The starting design is an antibody Fv, a heavy and a light variable domain, with no reliably predicted way of sitting on its target, a ferredoxin from Actinomycetes.

Target: MKVHVDFDRCASSGTCVQLVPDVFELGDDGYLYLRDEEPDEDLRDDLDEAAEACPTDAISILEA

Starting design: VH: EVQLVESGGGLVQPGGSLRLSCAASGFTFSDYAIHWVRQAPGKGLEWVASIRDSLGLTYYADSVKGRFTISADTSKNTAYLQMNSLRAEDTAVYYCARRIEDTPGGDGFAYWGQGTLVTVSS VL: DIQMTQSPSSLSASVGDRVTITCRASQSIYGYLAWYQQKPGKAPKLLIYSSDNLASGVPSRFSGSRSGTDFTLTISSLQPEDFATYYCQQSGSSVRTFGQGTKVEIK

In silico complex, binder last:
Amino acid sequence: MKVHVDFDRCASSGTCVQLVPDVFELGDDGYLYLRDEEPDEDLRDDLDEAAEACPTDAISILEA
Amino acid sequence: EVQLVESGGGLVQPGGSLRLSCAASGFTFSDYAIHWVRQAPGKGLEWVASIRDSLGLTYYADSVKGRFTISADTSKNTAYLQMNSLRAEDTAVYYCARRIEDTPGGDGFAYWGQGTLVTVSS
Amino acid sequence: DIQMTQSPSSLSASVGDRVTITCRASQSIYGYLAWYQQKPGKAPKLLIYSSDNLASGVPSRFSGSRSGTDFTLTISSLQPEDFATYYCQQSGSSVRTFGQGTKVEIK
């Protein structure tokens, strides 16, 4: 699977980092960074939860 | 036709303030972030700030954080850059820009204004 | 912030030459990289978005590619109108950054 972030919609919430720390990171500057754009399928349920929890709909999960 | 027009540039002393405007037309203003990019004379491009007003999101380059404030008035299709505590190194042509239609990751500024010159000099 | 290291800072080339310009990101930005052309006194013009997509109206002699954090703009056969300064720009975070630019000059 492939993870996309629309950085014009991204609120830099810590929620996705807490849910999927292997894929998302909050930098020292307070901004969200994507650690892994093609994560293992083992993470699909957690990534679906992070995308649903995103208040600005910035996270999209696509089939590779 | 997408169009962006900057205004408000001029000569200002160090420590002074200036407000730039970016008047937008030809698209639904609330659907896009507006970005400010500057270029000092003879130098490269530097991203400055962005606003996605419909989502309440603003971002700033470290070089301007705490001194510049970006805002928007959606009823006027206009973004603003309030520049305070200006320094000589803020001297530049200031462009506003909008990204290409519907790309993942929000990249690629397809639409630019012609720029407005800000000169900070004593 | 993500730093973009662009090289070379300038190059001289002849019409018909193949030209290659590179940008390296200080961390992963995935494919979220754009290339711009700028001529003196003009606003930048988008050439490539999302690392390898050609913007509308841009000649097919321009192409982009990615390998990890290394990105390449290629002009397959340089034309007289291609003498300009080129910039890369990352969108892999909410804060964007540009490379320093590459000036392409006539030999």

All structures and outcomes here are computed predictions, with no affinity measurements behind them. Residues are numbered sequentially along each chain. Each step mutates the template, the best design so far, and is judged against it.

What follows from mutating light Tyr32 to Arg, while the tyrosine has no assignable contacts?

Result: Predicted binding is weaker, and the template stays. The placement remains uncertain, so contacts offer no explanation.

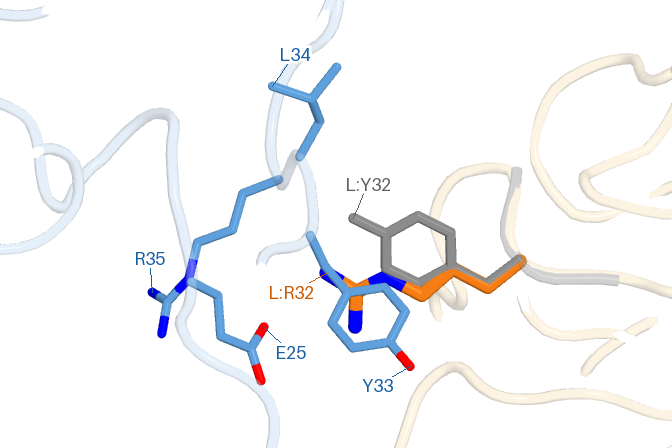
Light Tyr32 to Arg near target Glu25, Tyr33 and Arg35, with the old binder laid onto the new pose (old side chain gray, new orange, target blue). Here and below, any dashes link polar atoms that lie close in one sampled model; the discussion ignores those that don't recur across predictions.

Heavy Arg99 also lacks known partners. How does heavy Arg99 to Trp fare?

Result: The mutation is predicted to be harmless but brings no gain or dependable pose. Arginine stays.

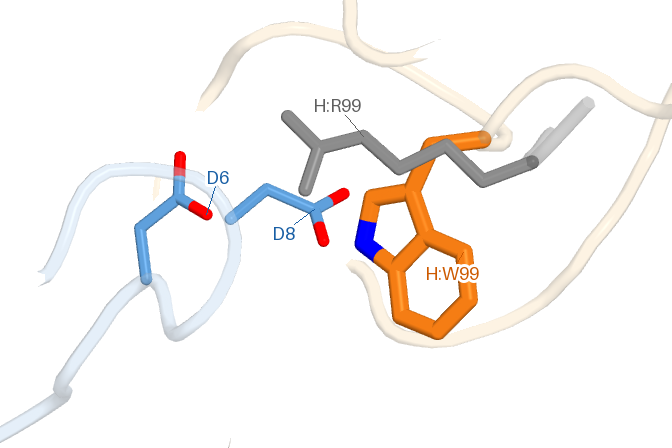
Heavy Arg99 to Trp beside target Asp6 and Asp8.

What about light Gly92 to Phe, which adds a ring at a position whose contacts are unknown?

Result: It is predicted to be harmful and is dropped. Without a trustworthy pose, the cause is unclear.

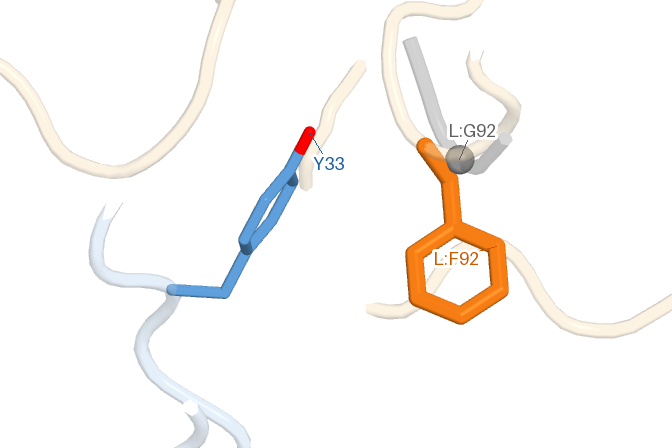
Light Gly92 to Phe near target Tyr33, with the old binder laid onto the new pose.

Next door, light Ser93 is equally unplaced. What does light Ser93 to Asn do?

Result: Predicted binding is stronger, and this becomes the template. A credible pose emerges, with Asn93 hydrogen-bonding to target Tyr33 and resting against it. The longer amide side chain may help anchor the loop.

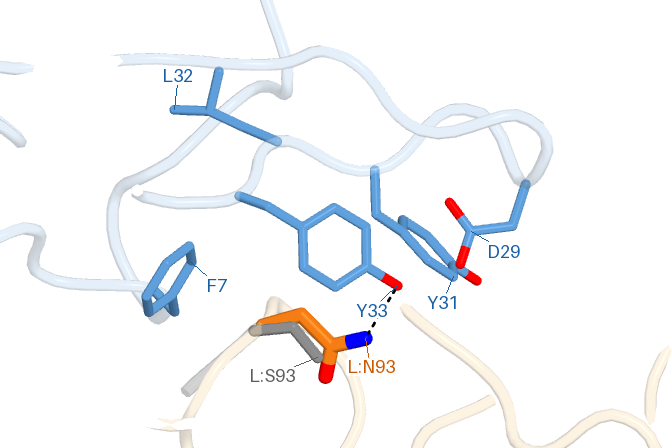
Light Ser93 to Asn among target Phe7, Tyr31 and Tyr33.

Light Gly92 now grazes target Phe7 and Tyr33. How does light Gly92 to Leu compare?

Result: Predicted binding weakens, and the pose becomes uncertain. Glycine stays. Since Phe also does poorly here, the loop probably needs glycine's smallness or backbone freedom.

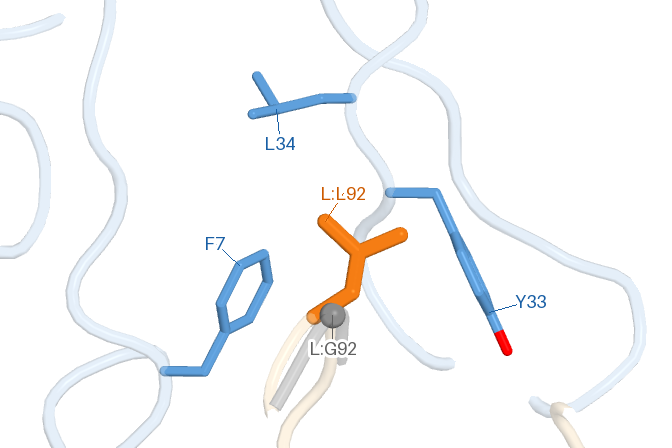
Light Gly92 to Leu near target Phe7, Tyr33 and Leu34.

Light Ser94 brushes target Phe7, Cys10, Ser12 and Tyr31. What comes of light Ser94 to Thr?

Result: Predicted binding is about the same, so serine stays. Threonine lies against target Phe7 and Tyr31, its extra methyl apparently fitting without benefit.

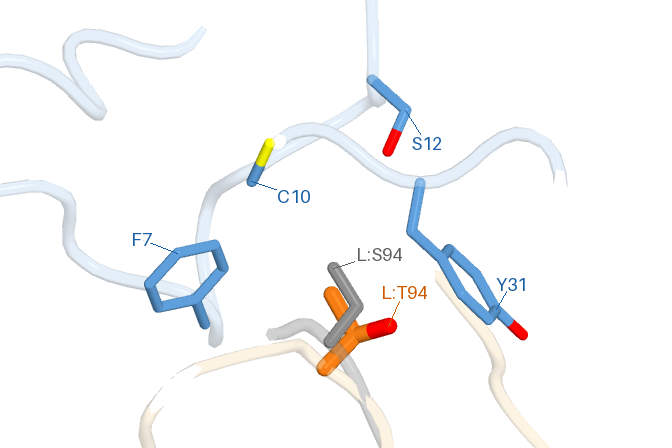
Light Ser94 to Thr with target Phe7, Cys10, Ser12 and Tyr31.

Heavy Leu55 rests against target Arg9 and Thr56. What is the effect of heavy Leu55 to Phe?

Result: This step is predicted to be helpful, and Phe55 joins the template. It keeps the same partners, but its flat ring may cover them better, as aromatic faces often suit arginine.

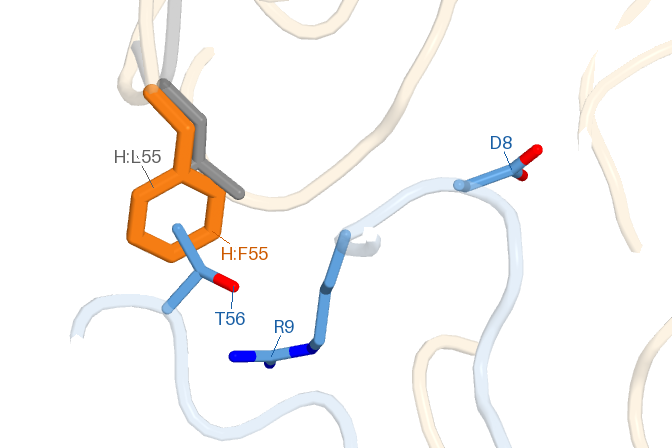
Heavy Leu55 to Phe near target Asp8, Arg9 and Thr56.

With that ring against target Arg9 and Thr56, how does heavy Phe55 to His turn out?

Result: It is predicted to be harmless, and phenylalanine is retained. Histidine keeps the contact with target Thr56, while heavy Arg52 now leans on target Arg9, perhaps compensating for the contact histidine gives up.

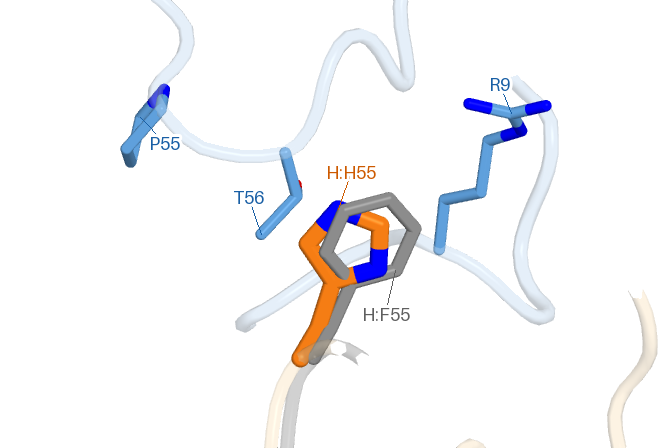
Heavy Phe55 to His near target Arg9, Pro55 and Thr56.

Light Ser94 still skims target Phe7, Cys10, Ser12 and Tyr31. What happens with light Ser94 to Asp?

Result: Weaker predicted binding leaves the template unchanged. Aspartate hydrogen-bonds to target Ser12 and meets Tyr31, and light Tyr30 gains contact with target Phe7. However, light Ile2 leaves target Tyr33, and light Tyr30 loses hydrogen bonds to the target backbone at Arg35 and Asp36. These losses may outweigh the gains.

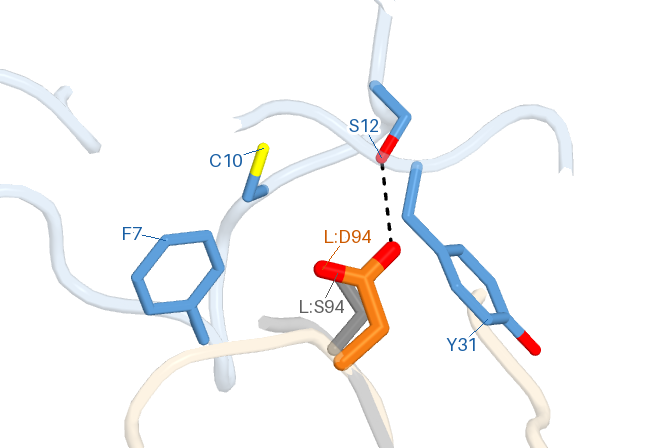
Light Ser94 to Asp with target Phe7, Cys10, Ser12 and Tyr31.

From the same glancing contacts, what does light Ser94 to Leu bring?

Result: Predicted binding is much weaker, and serine stays. Leucine presses on target Phe7 and Tyr31, and heavy Pro104 reaches target Ser60. But heavy Tyr59 loses target Tyr31, light Ile2 loses target Tyr33, and light Tyr30 loses its bond to target Arg35. The added bulk seems to displace other contacts.

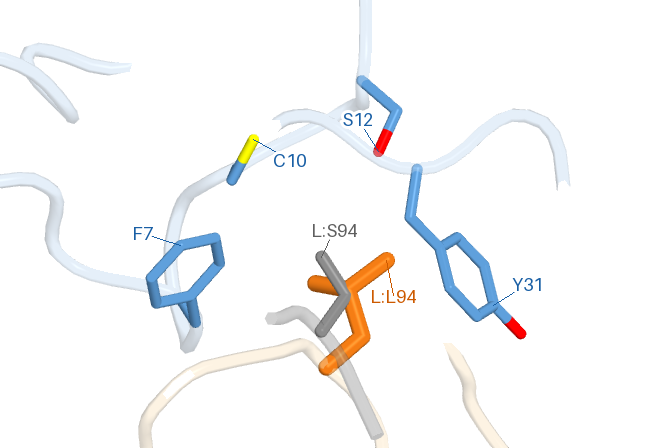
Light Ser94 to Leu with target Phe7, Cys10, Ser12 and Tyr31.

Heavy Arg52 sits near target Arg9, another positive charge. How does heavy Arg52 to Gln fare?

Result: It is predicted to be very harmful and is discarded. Glutamine scarcely reaches target Asp8. Light Ser94 gains a hydrogen bond to the backbone of target Phe7, but heavy Asp102 loses both its proximity to target Asp6 and its salt bridge with target Arg9. Heavy Arg52 may help position that bridge.

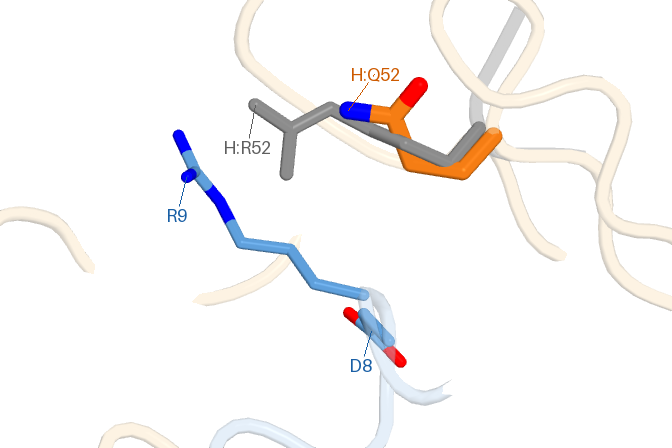
Heavy Arg52 to Gln beside target Asp8 and Arg9.

Heavy Tyr59 hydrogen-bonds to the target's Cys10 backbone and Ser12, and lies against its Tyr31. What follows from heavy Tyr59 to Asp?

Result: Predicted binding falls sharply, so tyrosine stays. No reliable pose remains. Aspartate is probably too short for those bonds, and it lacks a ring for packing.

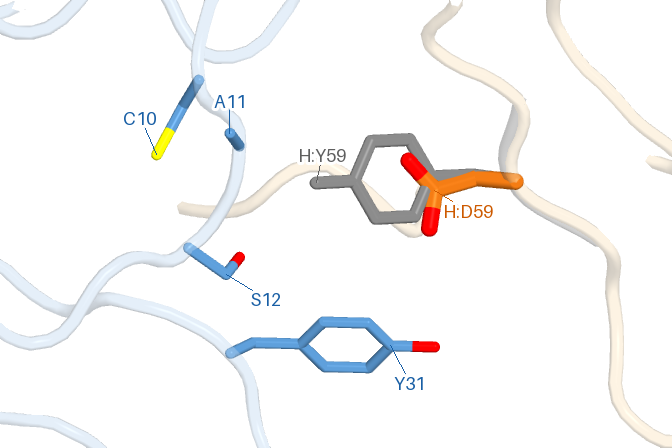
Heavy Tyr59 to Asp near target Cys10, Ser12 and Tyr31, with the variant laid onto the earlier pose.

Heavy Asp102 forms a salt bridge with target Arg9 and lies near the like-charged target Asp6. What does heavy Asp102 to Gln do?

Result: Much weaker binding is predicted, and aspartate is kept. Glutamine only grazes both residues, although light Ser94 again bonds to the backbone of target Phe7. The bridge appears to be worth more than the repulsion costs.

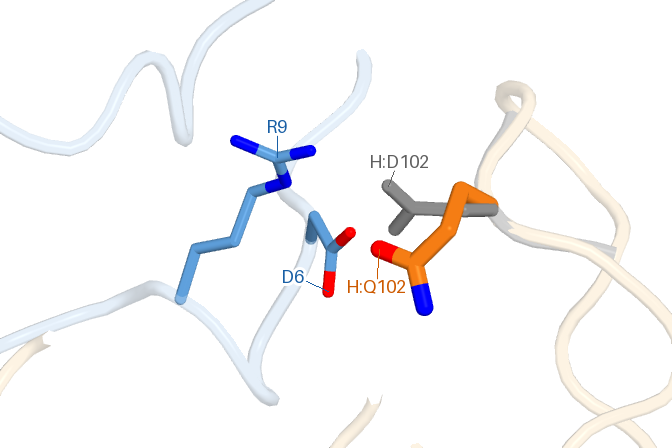
Heavy Asp102 to Gln beside target Asp6 and Arg9.

Heavy Arg99 now forms salt bridges with target Asp6 and Asp8. How does heavy Arg99 to Tyr compare?

Result: This mutation is predicted to be very harmful and is dropped. The pose becomes uncertain, plausibly because a neutral ring cannot pair with the acids. Trp may have been tolerated earlier because that template had no settled interface to lose.

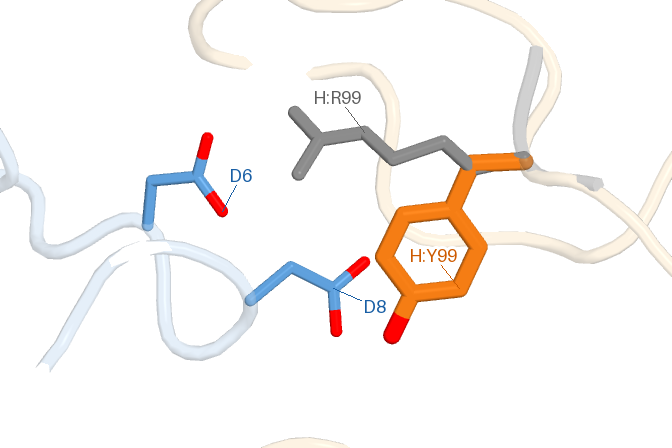
Heavy Arg99 to Tyr beside target Asp6 and Asp8.

Heavy Ala33 sits against target Asp8. What comes of heavy Ala33 to Leu?

Result: Predicted binding is far weaker, so alanine stays. The binder can no longer be placed with confidence. Leucine likely crowds an aspartate that needs polar partners.

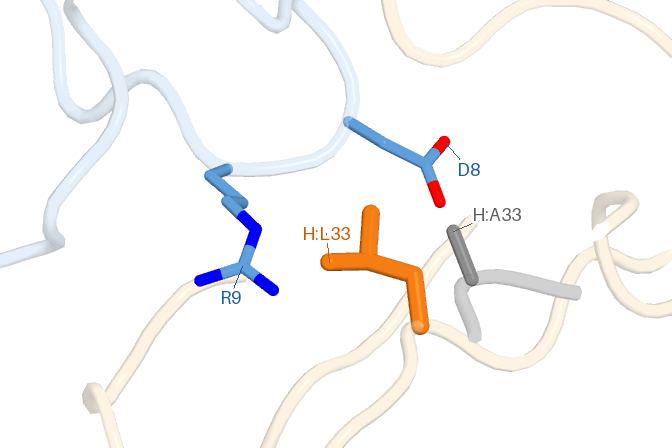
Heavy Ala33 to Leu near target Asp8 and Arg9.

Light Tyr32 now contacts the target's His4 and Phe7 and hydrogen-bonds to its Val5 backbone. What happens with light Tyr32 to His?

Result: A large loss of binding is predicted, and tyrosine is retained. The pose is again unreliable. With Arg also harmful in the earlier prediction, this position may need tyrosine's ring and hydroxyl together.

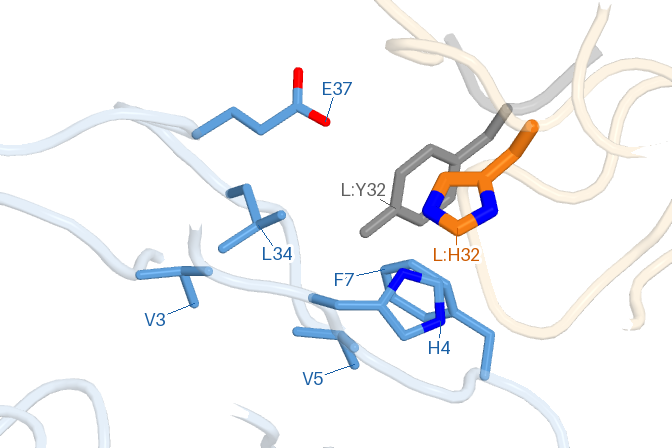
Light Tyr32 to His among target His4, Val5 and Phe7.

Light Tyr30 hydrogen-bonds to the target backbone at Leu34, Arg35 and Asp36, and touches target Leu34 and Glu37. How does light Tyr30 to Phe fare?

Result: Predicted binding is stronger, and Phe30 enters the template. The hydrogen bonds vanish, while the ring lies along target Leu34, Arg35, Asp36 and Glu37. Those bonds may not have repaid the cost of burying the hydroxyl.

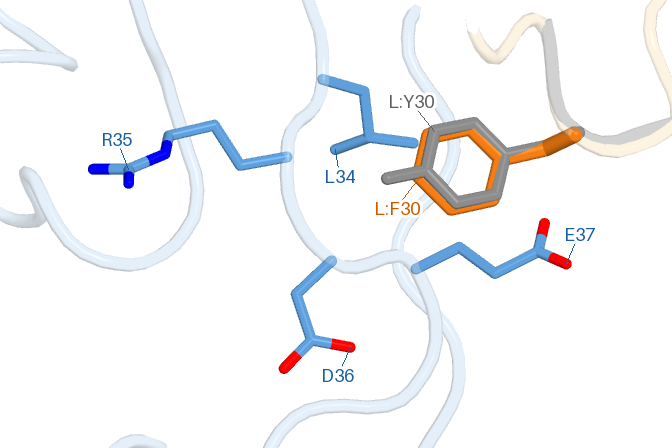
Light Tyr30 to Phe along target Leu34, Arg35, Asp36 and Glu37.

The best design combines light Ser93 to Asn, heavy Leu55 to Phe and light Tyr30 to Phe. Its predicted binding is far stronger than the starting design's, with moderate confidence in the modelled interface.

Final design: VH: EVQLVESGGGLVQPGGSLRLSCAASGFTFSDYAIHWVRQAPGKGLEWVASIRDSFGLTYYADSVKGRFTISADTSKNTAYLQMNSLRAEDTAVYYCARRIEDTPGGDGFAYWGQGTLVTVSS VL: DIQMTQSPSSLSASVGDRVTITCRASQSIFGYLAWYQQKPGKAPKLLIYSSDNLASGVPSRFSGSRSGTDFTLTISSLQPEDFATYYCQQSGNSVRTFGQGTKVEIK

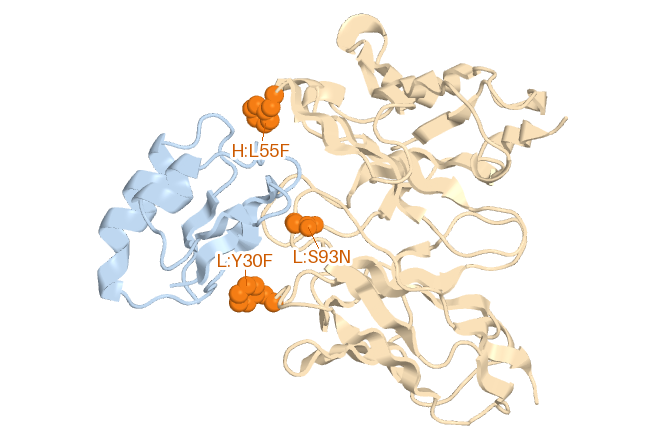
The final complex, target pale blue and binder pale orange, with side chains that differ from the start as orange spheres.

Against this target, the predictions favor matching the charged loop at Asp6, Asp8 and Arg9. Heavy Arg99 pairs with both acids, light Arg96 and heavy His35 engage target Asp8, and heavy Asp102 pairs with target Arg9, possibly supported by heavy Arg52.

Around these charges, they favor rings: tyrosine at heavy 59 and light 32 for packing and hydrogen bonds, phenylalanine at light 30 along target Leu34 through Glu37, and phenylalanine or histidine at heavy 55 by target Thr56. An asparagine at light 93 suits target Tyr33.

Small residues do best at heavy 33 (alanine), light 92 (glycine) and light 94 (serine or threonine). The predictions argue against bulk at these positions, an acid at light 94, and neutralizing heavy Arg52 or Asp102 merely because a like charge lies nearby.